The target was a SLAP domain-containing protein from Allobacillus.

Target sequence: MKVILSIAVGGNKVQQLLYHSAWNKQVDSTLDQQIQKAYIQTRDDEDQVIVPLRQAVNHKGDYLLTVLLHNRKQQTLNLSTVHLSVSSPNFKANQQQFSSAEWSIAPMTSAPWTFIFSQANYSGELTDDVSNLTIDITSFESN

Starting minibinder sequence: MELTEEQREEFKRLAAILESDEEDLSEEEYERFYQLLVIGFGGPDSPELFAQEAFAYYMQNIAQ

Predicted starting complex, target first:
Amino acid sequence: MKVILSIAVGGNKVQQLLYHSAWNKQVDSTLDQQIQKAYIQTRDDEDQVIVPLRQAVNHKGDYLLTVLLHNRKQQTLNLSTVHLSVSSPNFKANQQQFSSAEWSIAPMTSAPWTFIFSQANYSGELTDDVSNLTIDITSFESN
Amino acid sequence: MELTEEQREEFKRLAAILESDEEDLSEEEYERFYQLLVIGFGGPDSPELFAQEAFAYYMQNIAQ
């Protein structure tokens, strides 16, 4: 369910936080507070497009990275061909495709998302601290 | 383990409801979605976050 109305200033939308419907239906309160805090801290920094929130390896051995995405453009951002490179001193992950279906973020809209890297696409040791991650997100704006 | 073709179609149907702005899964449908996640992808580390993990798996492996 959508939760936030866009507010126009001088004819342009301002940044808003809008969860995807699937997220809105089942986000725990701790993660929700973390997302809102990250949004407030980063919403005005137009150079920042991805903010790491959590990381883990699940029972299948896949790497899960939960982030806050910021679409800073006045046009819809298509996420179908995202390439992520993630690194920290003892950990690296690199995967070129995370979706075989189209999904997108509305103009001037931030949303949380979880990316899953298969076992072959990462190596090294995780910590609970995401502040040491360097994330490079490429290809989601070009063909 | 992998999902059967019938289970894949069921997973797609449940994911479409979860994705919808106008509908939500029933409690029984959430349990089924979790079961399908376990069968197909091994399940989440935390039941509280299974919808986000299941939807991510759906988007990355099943949705066309």

All structures and changes in binding described here were predicted by computation, and none was measured.

## Step 1: Phe55Glu

Introducing Phe55Glu into helix 3 of the binder decreased its predicted affinity for the target. Phe55 had rested against target His20, Ala22 and Trp113, whereas the glutamate variant could not be placed reliably on the target. A carboxylate is costly to remove from water and probably suited this largely nonpolar patch poorly. The starting design remained the template, the best design so far and the basis for the next replacement.

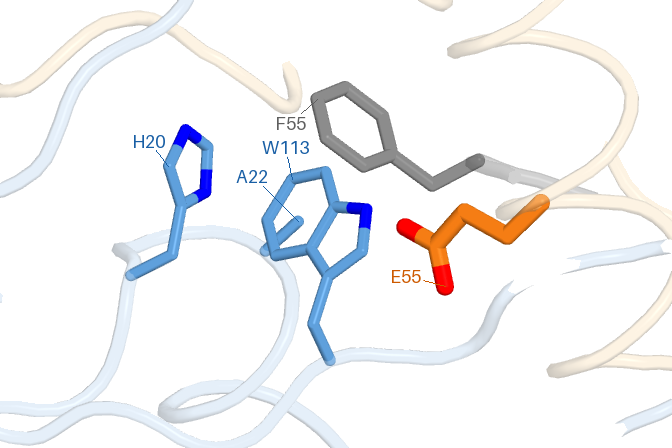
Phe55Glu is overlaid on the earlier design's pose, with the old side chain in gray, the new one in orange and target His20, Ala22 and Trp113 in blue. These views use one predicted model apiece and draw its polar contacts as dashes; the discussion ignores those that don't recur across predictions.

## Step 2: Ala63Arg

With Ala63Arg present in the C-terminal loop, the binder's modelled hold on the target tightened greatly. Ala63 had formed a backbone hydrogen bond to target Ser100, while in this model the arginine lay against target Ala101. Elsewhere, binder Asp45 and Leu49 came into contact with target Ala56 and Leu31, respectively. The long side chain may have supplied packing surface that alanine lacked, although the local change hardly explained so large a gain. This variant became the template.

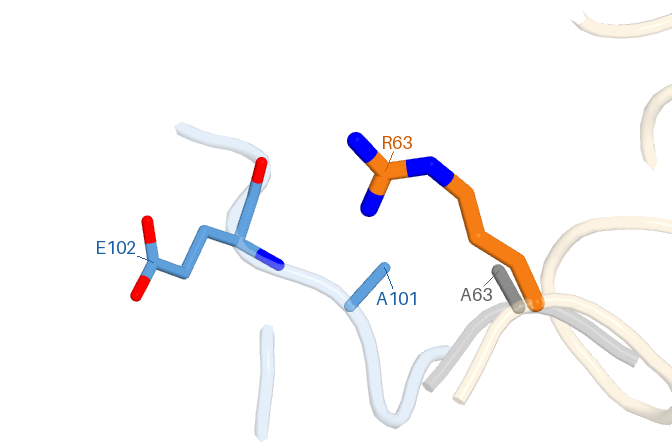
Ala63Arg is shown beside target Ala101 and Glu102.

## Step 3: Arg63Pro

Placing Arg63Pro in the same loop sharply lowered the computed affinity. The arginine had touched target Ala101, but no dependable binding arrangement emerged for the proline variant. Proline lacks arginine's reach, has no amide hydrogen and restricts the backbone, any of which could have unsettled this end of the binder. Arg63 was retained.

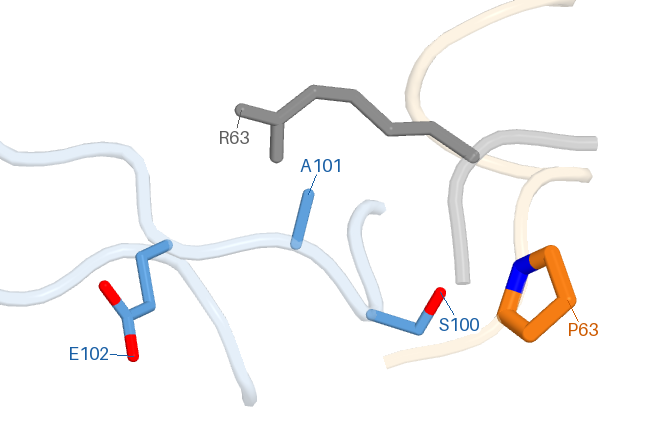
Arg63Pro is overlaid on the earlier design's pose near target Ser100, Ala101 and Glu102.

## Step 4: Gln60Leu

Introducing Gln60Leu into helix 3 greatly decreased the predicted affinity. Both side chains packed against target Phe98 and Ile116, but only glutamine hydrogen-bonded to the Ile116 backbone. The salt bridge from binder Asp45 to target Arg54 also disappeared, as did the contacts of binder Ala56 with target Thr114 and binder Met59 with target Ala101. The glutamine amide probably positioned the helix by satisfying a target backbone group, which leucine could not do. Gln60 was kept.

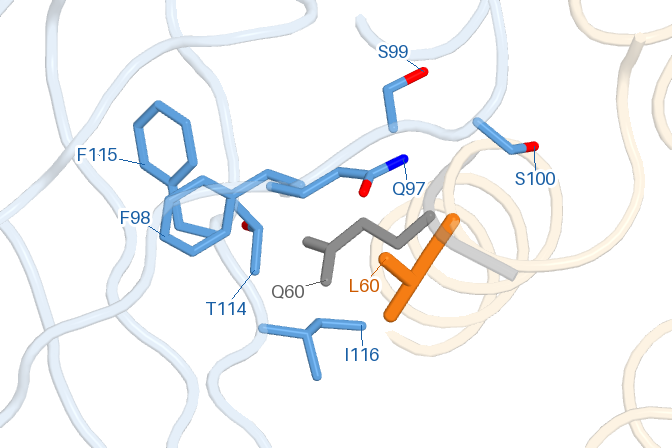
Gln60Leu is shown among target residues including Phe98, Thr114, Phe115 and Ile116.

## Step 5: Glu53Trp

When helix 3 carried Glu53Trp, the binder's predicted hold loosened severely. Glu53 had hydrogen-bonded to target Asn58 and touched Leu64. Tryptophan lay across target Ala56, Asn58 and Leu64 without that bond. Binder Asp45 gained a hydrogen bond to target His59 but lost its salt bridge to Arg54 and its packing against Ala56 and Asn58. The bulky indole therefore seemed to compete with the binder's own loop for the same surface. The template was unchanged.

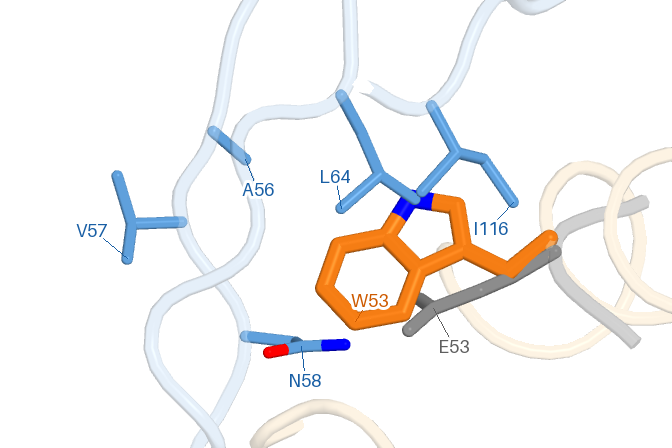
Glu53Trp is shown with target Ala56, Val57, Asn58, Leu64 and Ile116.

## Step 6: Asp45Ser

Introducing Asp45Ser into the loop before helix 3 raised the computed affinity. Aspartate had paired with target Arg54 and contacted Ala56 and Asn58, whereas serine touched only Asn58. Binder Glu48 took over the salt bridge to Arg54, and the backbones of binder Phe41 and Gly43 formed hydrogen bonds to Asn58. In exchange, binder Glu53 lost its bond to Asn58, and binder Leu49 and Met59 parted from target Arg54 and Ala101, respectively. A smaller side chain plausibly let the loop backbone settle against the target. The variant, carrying Asp45Ser/Ala63Arg, became the template.

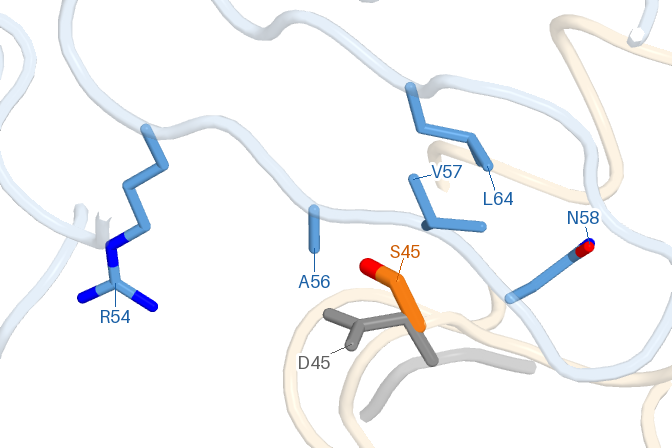
Asp45Ser is shown near target Arg54, Ala56, Val57, Asn58 and Leu64.

## Step 7: Ser45Gln

The replacement Ser45Gln in the same loop decreased the predicted affinity. Glutamine reached target Ala56 as well as Asn58, but the backbone hydrogen bonds from binder Phe41 and Gly43 to Asn58 were lost. So was a bond that the template made between the Arg63 backbone and target Ser100. Since both charged aspartate and neutral glutamine fared worse than serine, small size appeared to matter here beyond the removal of charge. Ser45 was retained.

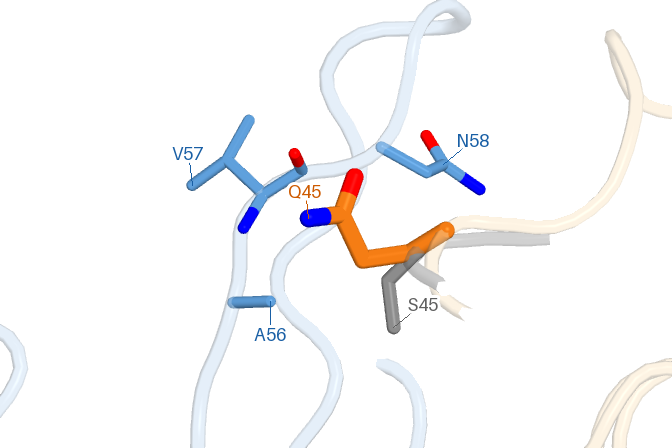
Ser45Gln is shown beside target Ala56, Val57 and Asn58.

## Step 8: Gln52Tyr

With Gln52Tyr present in helix 3, the modelled hold stayed about the same. Gln52 had contacted target Trp23 and hydrogen-bonded to the Gln26 backbone. Tyrosine kept these interactions, extended its packing over target Gln26, Val27, Asp28 and Leu31, and bonded to the backbones of Val27 and Asp28. Meanwhile, target Arg54 exchanged its salt bridge with binder Glu48 for contacts with binder Ser45 and Leu49. Gains and losses may have cancelled, and the replacement was not carried forward.

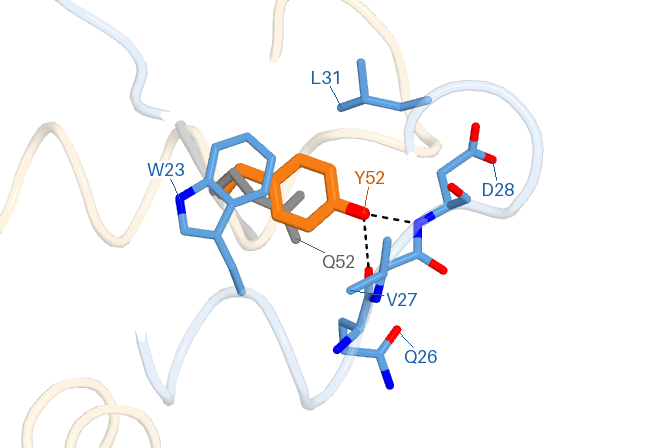
Gln52Tyr is shown with target Trp23, Gln26, Val27, Asp28 and Leu31.

## Step 9: Phe55Met

Introducing Phe55Met into helix 3 kept the computed affinity close to that of the template. Methionine met the same target residues as phenylalanine, namely His20, Ala22 and Trp113. Among other shifts, binder Asp21 gained a hydrogen bond to target Ser21, and the salt bridge from binder Glu48 was lost. Taken with the glutamate result, this suggested that the patch called for a sizeable nonpolar side chain, which need not be aromatic. The template kept Phe55.

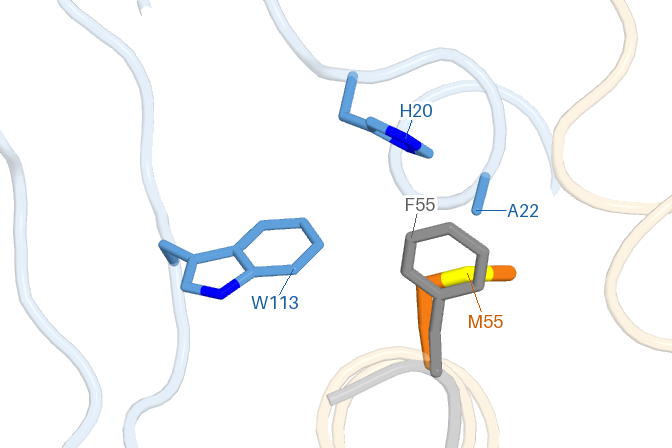
Phe55Met is shown against target His20, Ala22 and Trp113.

## Step 10: Tyr57Phe

Introducing Tyr57Phe into helix 3 decreased the predicted affinity. Tyr57 had hydrogen-bonded to target Asn58 and Asp62 while resting on Ile116. Phenylalanine made neither bond and only grazed Ile116. Because the two residues differ by just a hydroxyl, that group likely served both to engage the polar partners and to hold the ring in place. Tyr57 was kept.

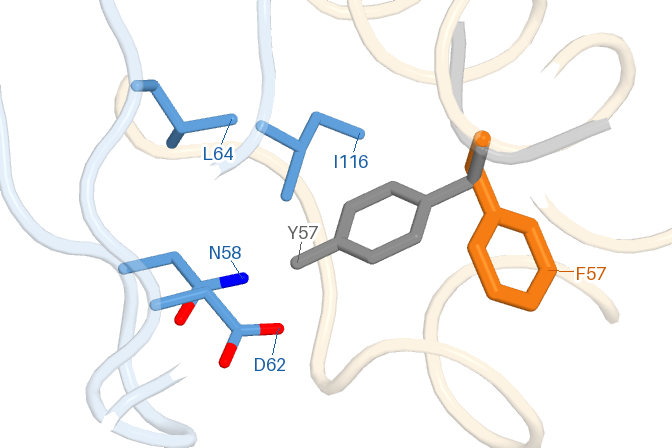
Tyr57Phe is shown with target Asn58, Asp62, Leu64 and Ile116.

## Step 11: Ser20Tyr

With Ser20Tyr in the loop after helix 1, the binder's predicted hold was essentially maintained. Either residue hydrogen-bonded to target Lys25 through its own backbone, which probably explained why the side chain mattered little. Binder Gln60 lost contact with target Phe98, and binder Arg63 lost its bond to target Ser100, at no evident net cost. The replacement was not adopted.

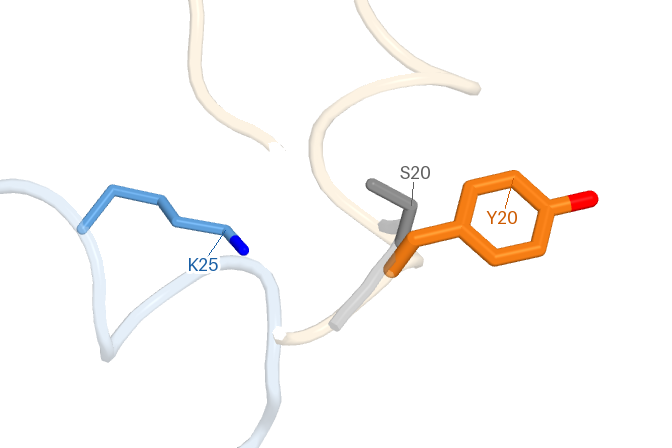
Ser20Tyr is shown next to target Lys25.

## Step 12: Leu18Pro

Placing Leu18Pro in helix 1 lowered the computed affinity steeply. Leucine had packed against target Ala22 and Lys25 and made a backbone hydrogen bond to Lys25. Proline still touched Ala22 and formed backbone bonds with target Ser21 and Ala22, but it no longer engaged Lys25. Proline tends to distort helices, and this may have combined with the loss of the Lys25 contacts to outweigh the new bonds. Leu18 was retained.

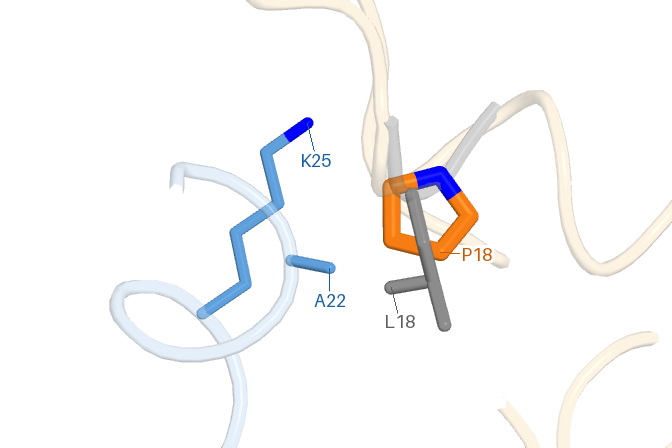
Leu18Pro is shown beside target Ala22 and Lys25.

## Step 13: Phe41Ile

Introducing Phe41Ile into helix 2 greatly decreased the predicted affinity. The Phe41 backbone had bonded to target Asn58, whereas isoleucine packed against target Lys60 and paired with its backbone. Binder Gly42 gained a bond to target His59, but binder Gly43 lost its bond to Asn58, and binder Tyr57 lost those to Asn58 and Asp62. The β-branched side chain may have shifted the adjoining loop and disrupted this polar network. The template was unchanged.

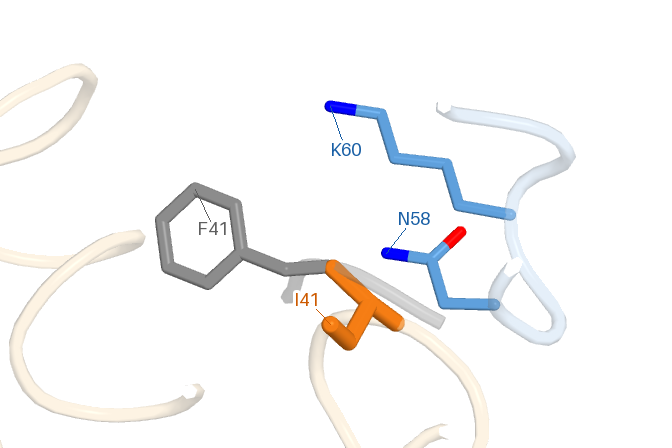
Phe41Ile is shown near target Asn58 and Lys60.

## Step 14: Tyr57Leu

When Tyr57Leu was present in helix 3, the modelled hold loosened drastically. Leucine preserved the contact with target Ile116 but could not reproduce tyrosine's hydrogen bonds to Asn58 and Asp62. Backbone bonds from binder Phe41 and Gly43 to target Asn58 gave way to bonds from binder Gly42 and Pro44 to target His59, and binder Glu48 lost its salt bridge. The penalty exceeded that of phenylalanine, suggesting that the ring contributed as well as the hydroxyl. Tyr57 stayed in the template.

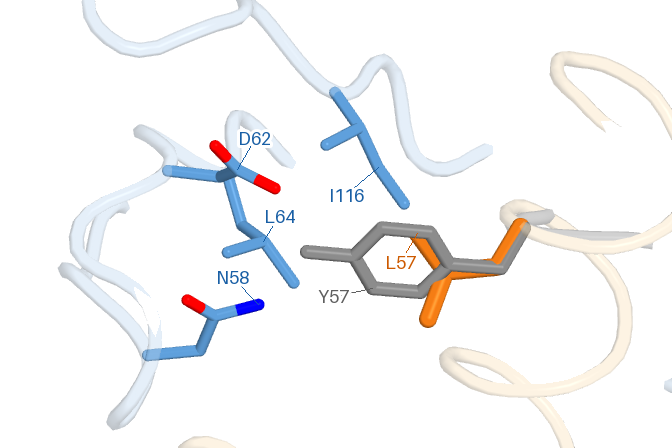
Tyr57Leu is shown among target Asn58, Asp62, Leu64 and Ile116.

## Step 15: Gln52Trp

Introducing Gln52Trp into helix 3 kept the computed affinity roughly level. Tryptophan retained the contact with target Trp23 and gave up glutamine's bond to the Gln26 backbone. It also reached target His20, Ala22, Trp113 and Thr114, hydrogen-bonding to the last. However, binder Phe55 lost contact with Trp113, binder Ala56 left target Ile116, and the salt bridge from binder Glu48 broke. The indole apparently gained surface at its neighbours' expense, and Gln52 was kept.

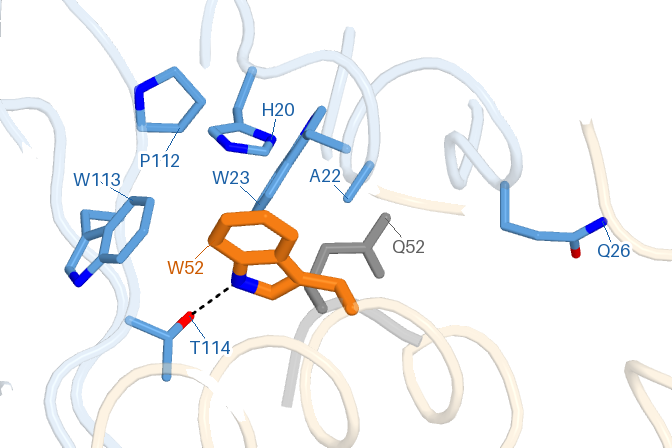
Gln52Trp is shown with target residues including His20, Ala22, Trp23, Trp113 and Thr114.

## Step 16: Phe41Lys

The replacement Phe41Lys in helix 2 strongly decreased the predicted affinity. In place of the backbone bond to target Asn58, lysine formed a salt bridge with target Asp62 and lay against Ile116. As with isoleucine, binder Gly43 and Tyr57 lost their hydrogen bonds to the target. Lysine may have competed with Tyr57 for Asp62, but the losses shared by both variants pointed to a role for phenylalanine in organizing this region. Phe41 was retained.

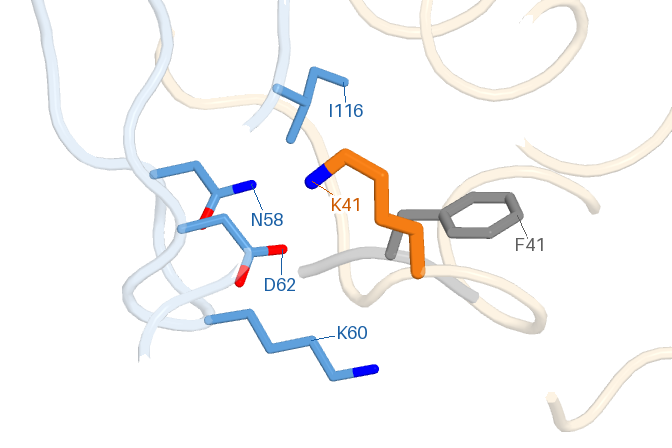
Phe41Lys is shown near target Asn58, Lys60, Asp62 and Ile116.

## Final design and target preferences

The best design was the template from step 6, carrying Asp45Ser/Ala63Arg. It was predicted to bind far better than the starting design, and its interface was modelled with confidence.

Final sequence: MELTEEQREEFKRLAAILESDEEDLSEEEYERFYQLLVIGFGGPSSPELFAQEAFAYYMQNIRQ

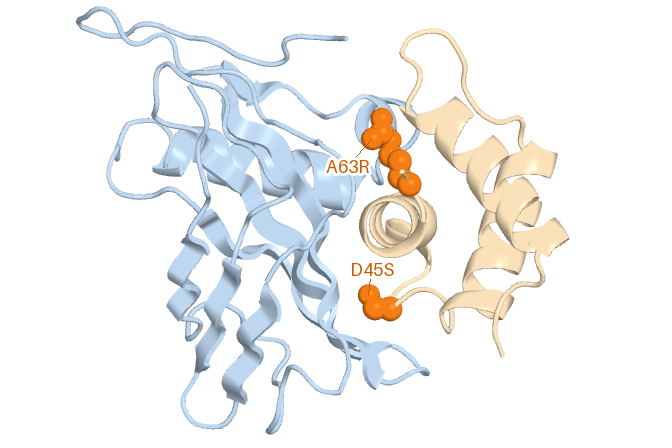
The whole final complex is shown with the target in pale blue, the binder in pale orange and the Asp45Ser/Ala63Arg side chains as orange spheres.

The predictions favored an interface built mainly on binder helix 3, combining packing with specific hydrogen bonds. They favored a sizeable nonpolar residue, phenylalanine or methionine, at position 55 against target His20, Ala22 and Trp113. Tyrosine was preferred at position 57, where it bonded to target Asn58 and Asp62, and glutamine at position 60, where it bonded to the target Ile116 backbone. Binder Ala56 and Met59 also packed along this face but were never varied. Around the helix, the predictions favored arginine at position 63 beside target Ala101, leucine at position 18 against target Ala22 and Lys25, and phenylalanine at 41 with a small serine at 45, which appeared to let the binder backbone engage target Asn58.

Binder positions 20 and 52 tolerated large aromatic residues without predicted benefit. The predictions disfavored proline at 18 or 63, glutamate at 55, tryptophan at 53, larger residues at 45, isoleucine or lysine at 41, and removal of the hydrogen-bonding groups at 57 or 60. Above all, they favored preserving the polar network around target Asn58 and Asp62 over adding contacts that displaced it.